Minibinder design against a CdiI immunity protein domain-containing protein from Alphaproteobacteria

Target sequence: MSDRYTDTPFLRFVDAYVLRAIGHLDTATAAYCDAMVPQLRQSFATAEGGWVEIVERQMKFPPELPGQIRKIWEDGKARFAEGHGEAPDPVQFAMIFVDRNFGRN

Starting binder, 74 residues: SEEEEDEGLSPDERKVRKVFRKFRKRMEKLAKFVKEHPEKATKAQVRMALNFVRSRKSDPKLEKFLEKLLKKLQ

Structure prediction before any mutation:
Amino acid sequence: MSDRYTDTPFLRFVDAYVLRAIGHLDTATAAYCDAMVPQLRQSFATAEGGWVEIVERQMKFPPELPGQIRKIWEDGKARFAEGHGEAPDPVQFAMIFVDRNFGRN
Amino acid sequence: SEEEEDEGLSPDERKVRKVFRKFRKRMEKLAKFVKEHPEKATKAQVRMALNFVRSRKSDPKLEKFLEKLLKKLQ
């Protein structure tokens, strides 16, 4: 986990995007993502956009995607609570979700 | 196959999987472009290709090539 972002900074923004979509992006991570916008703009040769817009452009995410991600989270949360009697960890969900959908190891 | 990857997924999961699959294919094309034409690749393109190749953990030779290229461009 400590090495997840060391040489893959864009992955951190994809995880954050998913966390934001499910309503669990904490203030510290959001502030980090905002502060990194100049580096993102340089990396993708763009003069415009915050980190959310840059992720959406680079991934070509359609406008309905956050809602679809949120629904997957809410449905899984209900099932997890049914089996375990407690809510699942949203950070762990986001990392697993991104790993499953980003590509194979 | 796409059908095997999508088996058992809800409609929403299938749609999300399709979006990410398109991204993976674009990154595969980018990595190929950088490998075949390193002199035309921008620093941003090399960084994206390296990030993608590292996340897949499937091509250590290409990973090392991209690392050296990125260091040269810095």
């Amino acid at each position: 986990m400590s090495d997840r972002y060391t040489d893959t900074p864009f992955l951190r923004f994809v995880d954050a995007y998913v966390l934001r979509a499910i309503g669990h992006l904490d203030t510290a991570t959001a502030a980090y993502c905002d502060a990194m916008v100049p580096q993102l703009r340089q990396s993708f040769a763009t003069a415009e956009g915050g980190w959310v817009e840059i992720v959406e452009r680079q991934m070509k995410f359609p406008p309905e995607l956050p809602g679809q991600i949120r629904k997957i989270w809410e449905d899984g949360k209900a099932r997890f609570a049914e089996g375990h009697g407690e809510a699942p960890d949203p950070v762990q969900f986001a990392m697993i979700f991104v790993d499953r959908n980003f590509g194979r190891n | 196959s796409e059908e095997e990857e999508d088996e058992g997924l809800s409609p929403d999961e299938r749609k999300v999987r399709k979006v990410f699959r398109k991204f993976r294919k674009r990154m595969e094309k980018l990595a190929k472009f950088v490998k075949e034409h390193p002199e035309k690749a921008t620093k941003a393109q090399v960084r994206m290709a390296l990030n993608f190749v590292r996340s897949r953990k499937s091509d250590p030779k290409l990973e090392k090539f991209l690392e050296k290229l990125l260091k040269k461009l810095q």

The site on this CdiI domain protein is mostly helical. Binder helix 2 lays Val16, Val19, Phe20 and Phe23 across a hydrophobic surface formed by target Met59, Phe61, Leu65, Ile72, Phe97 and Phe102, while helix 3 reaches target Phe44 and Asp7. All structures and effects on binding described here are computed rather than measured.

The first candidate, p.Glu28Ala + p.Ala44Val, outperforms the starting binder in silico and becomes the working design. Binder position 28 has no steady target contact either way, and position 44 goes from grazing target Ser43 and Phe44 to grazing Ala45. These contacts do not explain the gain.

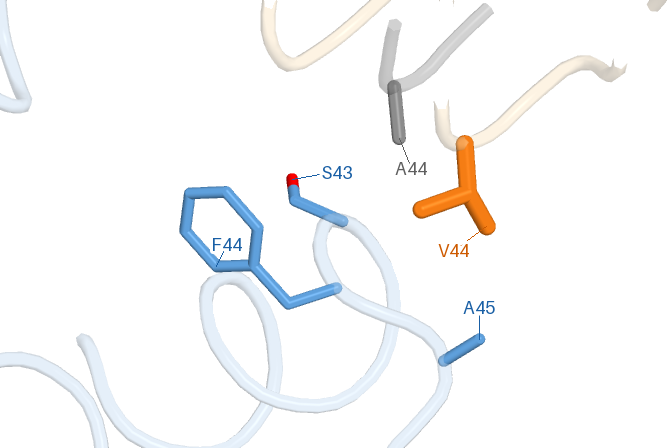
The p.Ala44Val change, with the old side chain gray, the new one orange, and target Ser43, Phe44 and Ala45 blue. Throughout, dashed lines are the polar contacts of just the one model drawn; some don't hold up in repeat predictions, and the text doesn't count them.

With p.Lys15Thr + p.Val16Met, the modelled interaction gets far weaker. Binder Lys15 normally rests against target Gln68, and Val16 sits among target Leu65, Ile72 and Phe97. The candidate cannot be placed reliably, so crowding by the longer methionine is only a possibility.

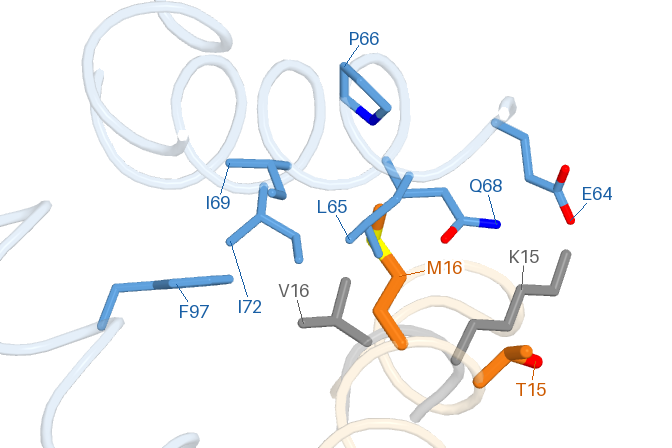
The p.Lys15Thr + p.Val16Met candidate overlaid on the earlier pose, beside target Leu65, Gln68, Ile72 and Phe97.

The candidate p.Arg54Ile + p.Lys57Glu is predicted to bind worse. Binder Glu57 turns a like-charge approach to target Arg104 into a salt bridge. Ile54, however, lies against target Thr8 and cannot make arginine's hydrogen bond to the Asp7 backbone, a loss that may outweigh the new pairing.

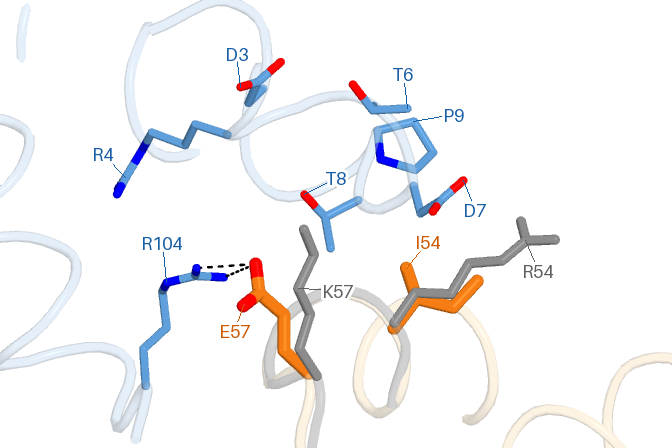
The p.Arg54Ile + p.Lys57Glu changes near target Asp7, Thr8 and Arg104.

After p.Arg17Lys + p.Arg56Ile, predicted binding is about the same, and the working design stays. The binder's arginines hydrogen-bond to target Asn101 and the Gly103 backbone, respectively, whereas their replacements only brush the surface. Those bonds may matter little, or a new contact between binder Asp12 and target Gln68 may compensate.

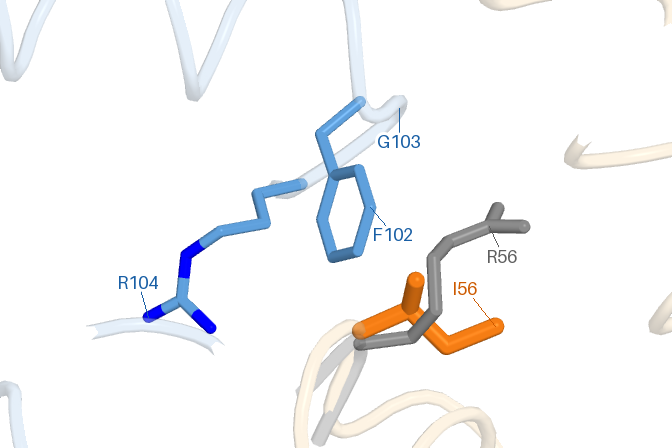
The p.Arg56Ile change near target Phe102, Gly103 and Arg104.

The pair p.Val19Ala + p.Lys57Gly underperforms by a wide margin in silico. Binder Val19 covers target Phe61, Pro62 and Leu65, but alanine reaches only Leu65, and binder Arg17 loses its hydrogen bond to target Asn101. Lost hydrophobic packing is a plausible cause, though glycine, which removes a positive charge near target Arg104, could also loosen the binder's loop.

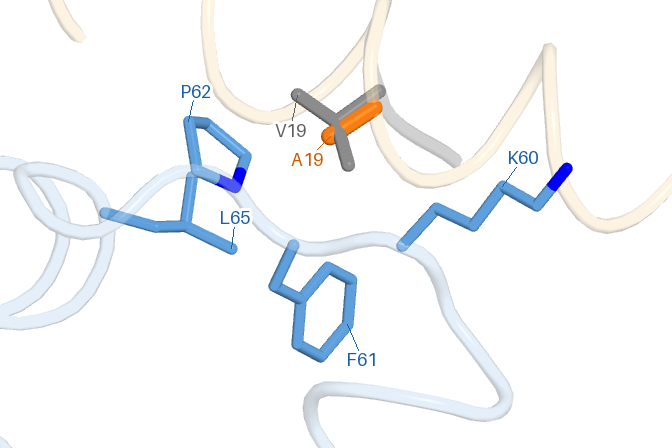
The p.Val19Ala change near target Phe61, Pro62 and Leu65.

A candidate carrying p.Asp12Phe + p.Val16Tyr is predicted to bind far worse, and no dependable arrangement of the complex emerges. Binder Asp12 originally meets target Lys71 and Ile72, next to the patch Val16 occupies. The aromatic rings may be too bulky there.

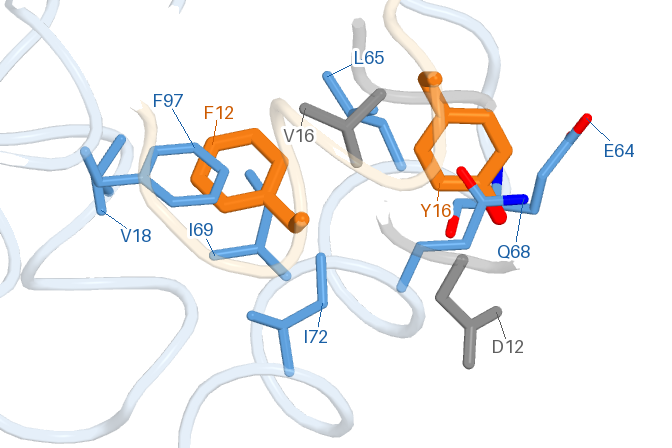
The p.Asp12Phe + p.Val16Tyr candidate overlaid on the earlier pose, beside target Leu65, Ile72 and Phe97.

With p.Phe23Tyr alone, the modelled interaction gets stronger, and the change is kept. Tyrosine preserves the ring's packing against target Met59 and Phe102, while binder Lys15 eases away from target Gln68. No hydrogen bond from the added hydroxyl to the target appears, so the source of the benefit is unclear.

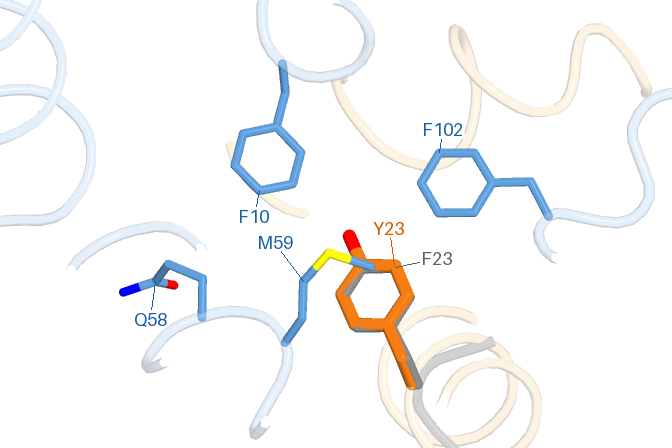
The p.Phe23Tyr change near target Met59 and Phe102.

Next, p.Arg47Met + p.Arg56Glu greatly underperforms the working design in silico. Binder Arg47 had leaned on target Ser43, and Arg56 had hydrogen-bonded to the target's Phe102 backbone. The new placement is uncertain, but glutamate cannot donate that bond, and the drop in positive charge may also matter.

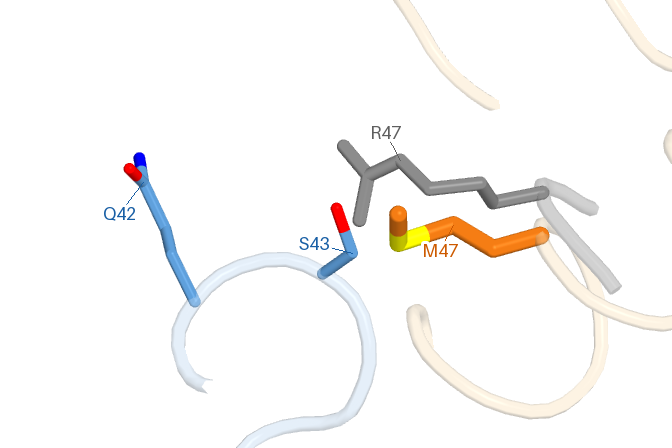
The p.Arg47Met change near target Gln42 and Ser43.

The changes p.Lys15Asn + p.Arg17Thr weaken the modelled interaction. Binder Asn15 gains a hydrogen bond to target Gln68, but the short Thr17 loses the one to target Asn101, and binder Asp12 loses a salt bridge with target Lys71. Since Lys17 gave up the same hydrogen bond without a net penalty, that bond alone is unlikely to explain the result.

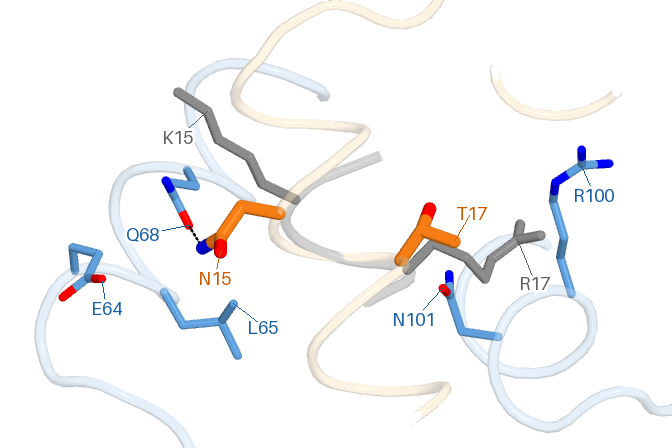
The p.Lys15Asn + p.Arg17Thr changes near target Gln68 and Asn101.

The candidate p.Arg47Pro + p.Ser55Ala is predicted to bind worse. Binder Ala55 retains serine's contact with target Phe102 and its backbone hydrogen bond to Arg104. Proline is the likelier culprit, as it hardly reaches target Ser43 and may distort binder helix 3.

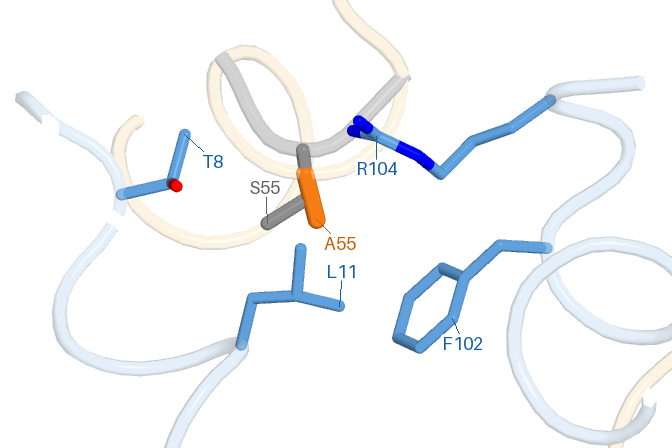
The p.Ser55Ala change near target Phe102 and Arg104.

Together, p.Met48Lys + p.Asn51Leu outperform the working design in silico and are carried forward. Binder Lys48 lies against target Phe44 as methionine did, and position 51 switches from target Phe10 to Phe44. Leucine plausibly suits this aromatic surface better than a polar amide, although neither change is tested alone.

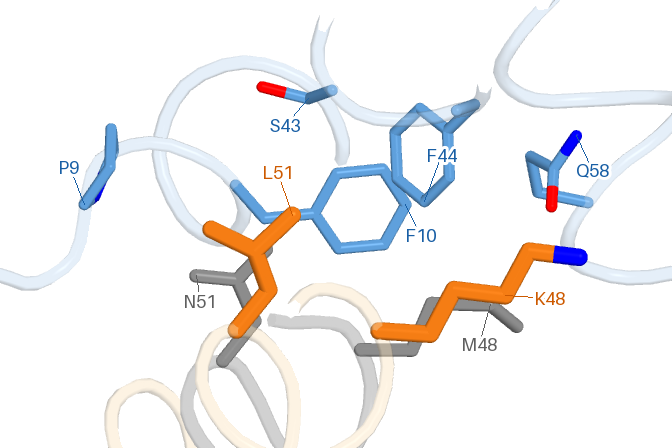
The p.Met48Lys + p.Asn51Leu changes near target Phe10 and Phe44.

With p.Val16Gln + p.Leu51Tyr, the modelled interaction gets much weaker, leaving no trustworthy bound structure. Glutamine would bring a polar group to the target's Leu65, Ile72 and Phe97 patch, and tyrosine may not fit where leucine meets target Phe44. Either could be responsible.

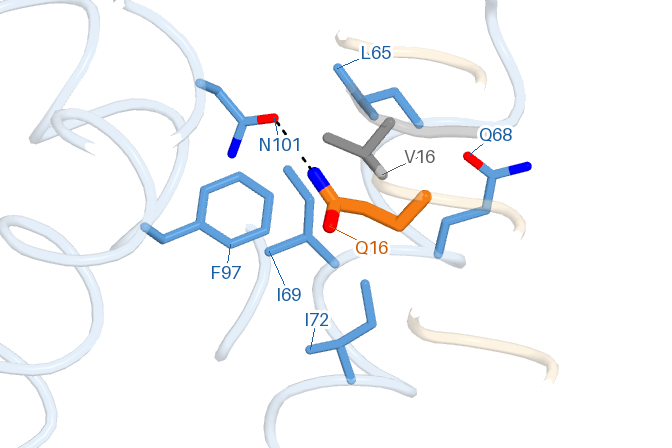
The p.Val16Gln change near target Leu65, Ile72 and Phe97.

The candidate p.Arg54Lys + p.Ser55Ala is predicted to bind better and becomes the working design. By now binder Arg54 only skims target Asp7 and Thr8, whereas Lys54 settles against Asp7 in a salt bridge. As Ala55 keeps serine's contacts, that bridge is the likelier source of the gain, even with binder Glu63 and Glu67 now near the same negative charge.

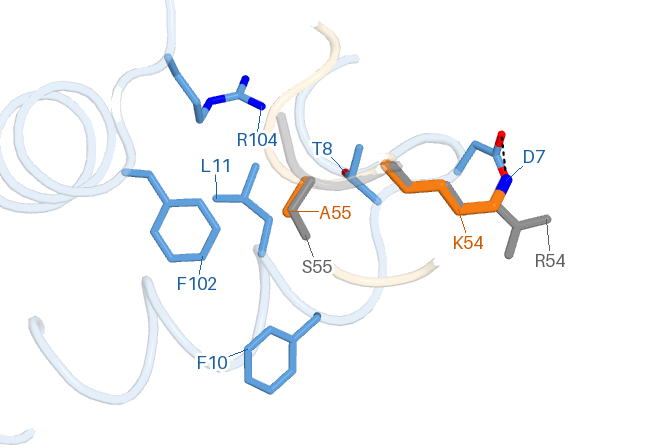
The p.Arg54Lys + p.Ser55Ala changes near target Asp7, Thr8, Phe102 and Arg104.

On its own, p.Tyr23Met underperforms in silico. Methionine still touches target Met59 and Phe102, but neighbouring contacts shift, with binder Phe20 losing target Met59 and gaining Phe97. A rigid, flat ring may support this part of the interface better than a flexible chain.

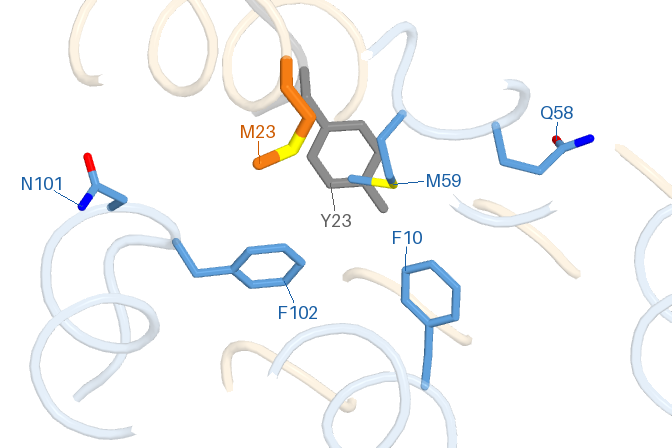
The p.Tyr23Met change near target Met59 and Phe102.

Under p.Val16Thr + p.Arg26Gln, the modelled interaction gets weaker. Binder Thr16 keeps target Leu65 and Phe97 but loses Ile72, while Gln26 gives up arginine's hydrogen bond to the target's Met59 backbone. Threonine resembles valine in shape, so its hydroxyl may be costly in these nonpolar surroundings.

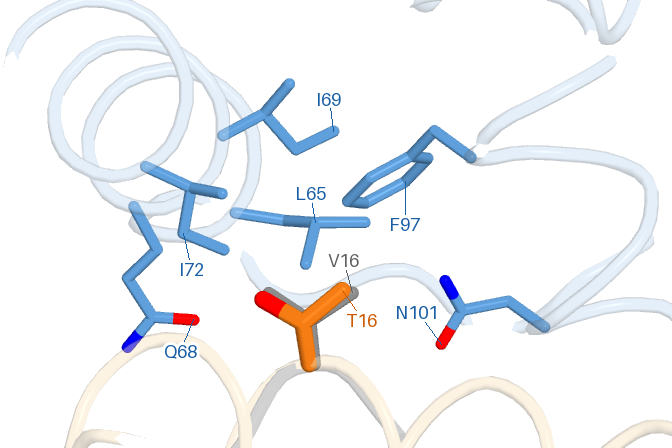
The p.Val16Thr change near target Leu65, Ile72 and Phe97.

The single change p.Arg26Asn leaves predicted binding about level and is not adopted. It removes the bond to the target's Met59 backbone and most contact with Lys60, perhaps offset by less charge repulsion from that lysine. This tolerance points to binder Thr16 as the previous candidate's probable liability.

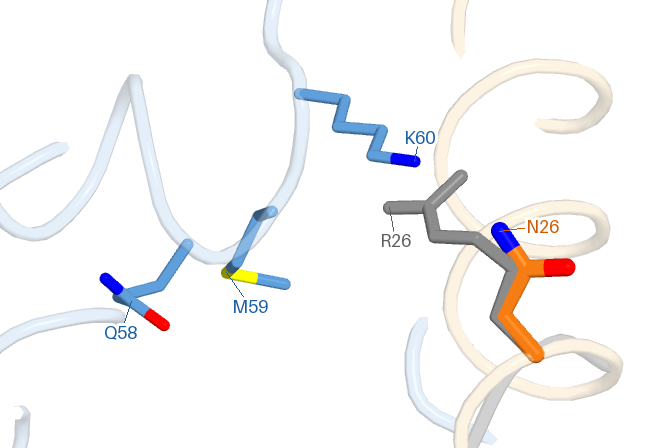
The p.Arg26Asn change near target Gln58, Met59 and Lys60.

The best design overall carries p.Phe23Tyr + p.Glu28Ala + p.Ala44Val + p.Met48Lys + p.Asn51Leu + p.Arg54Lys + p.Ser55Ala. It is predicted to bind far better than the start, with a confidently modelled interface.

Final sequence: SEEEEDEGLSPDERKVRKVFRKYRKRMAKLAKFVKEHPEKATKVQVRKALLFVKARKSDPKLEKFLEKLLKKLQ

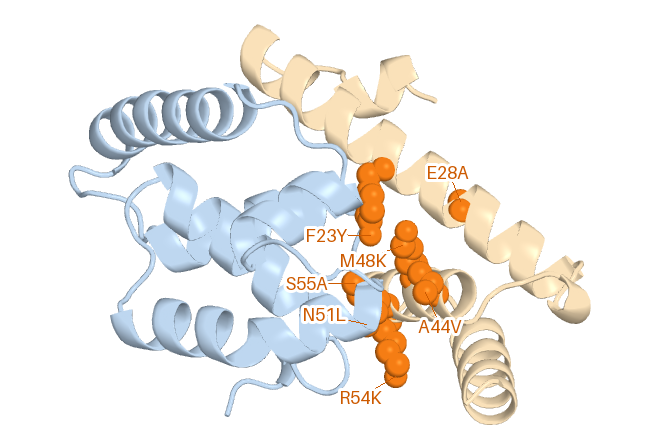
The final complex, with the target pale blue, the binder pale orange and side chains that differ from the start as orange spheres.

For this target, the predictions favor a hydrophobic face on binder helix 2: Val16 against target Leu65, Ile72 and Phe97, Val19 over target Phe61 and Pro62, and aromatic rings against target Met59 and Phe102. Those rings are binder Phe20, which is never varied, and position 23, where tyrosine does best. On binder helix 3, paired changes favor Lys48 and Leu51 at target Phe44, Lys54 opposite target Asp7, and a small residue at 55. The predictions argue against larger or polar residues at binder position 16, shrinking 19, removing the ring at 23, and replacing Arg47 with proline or methionine, though among these only the effect at 23 is isolated. A new salt bridge or hydrogen bond is not expected to guarantee a gain when other contacts are lost.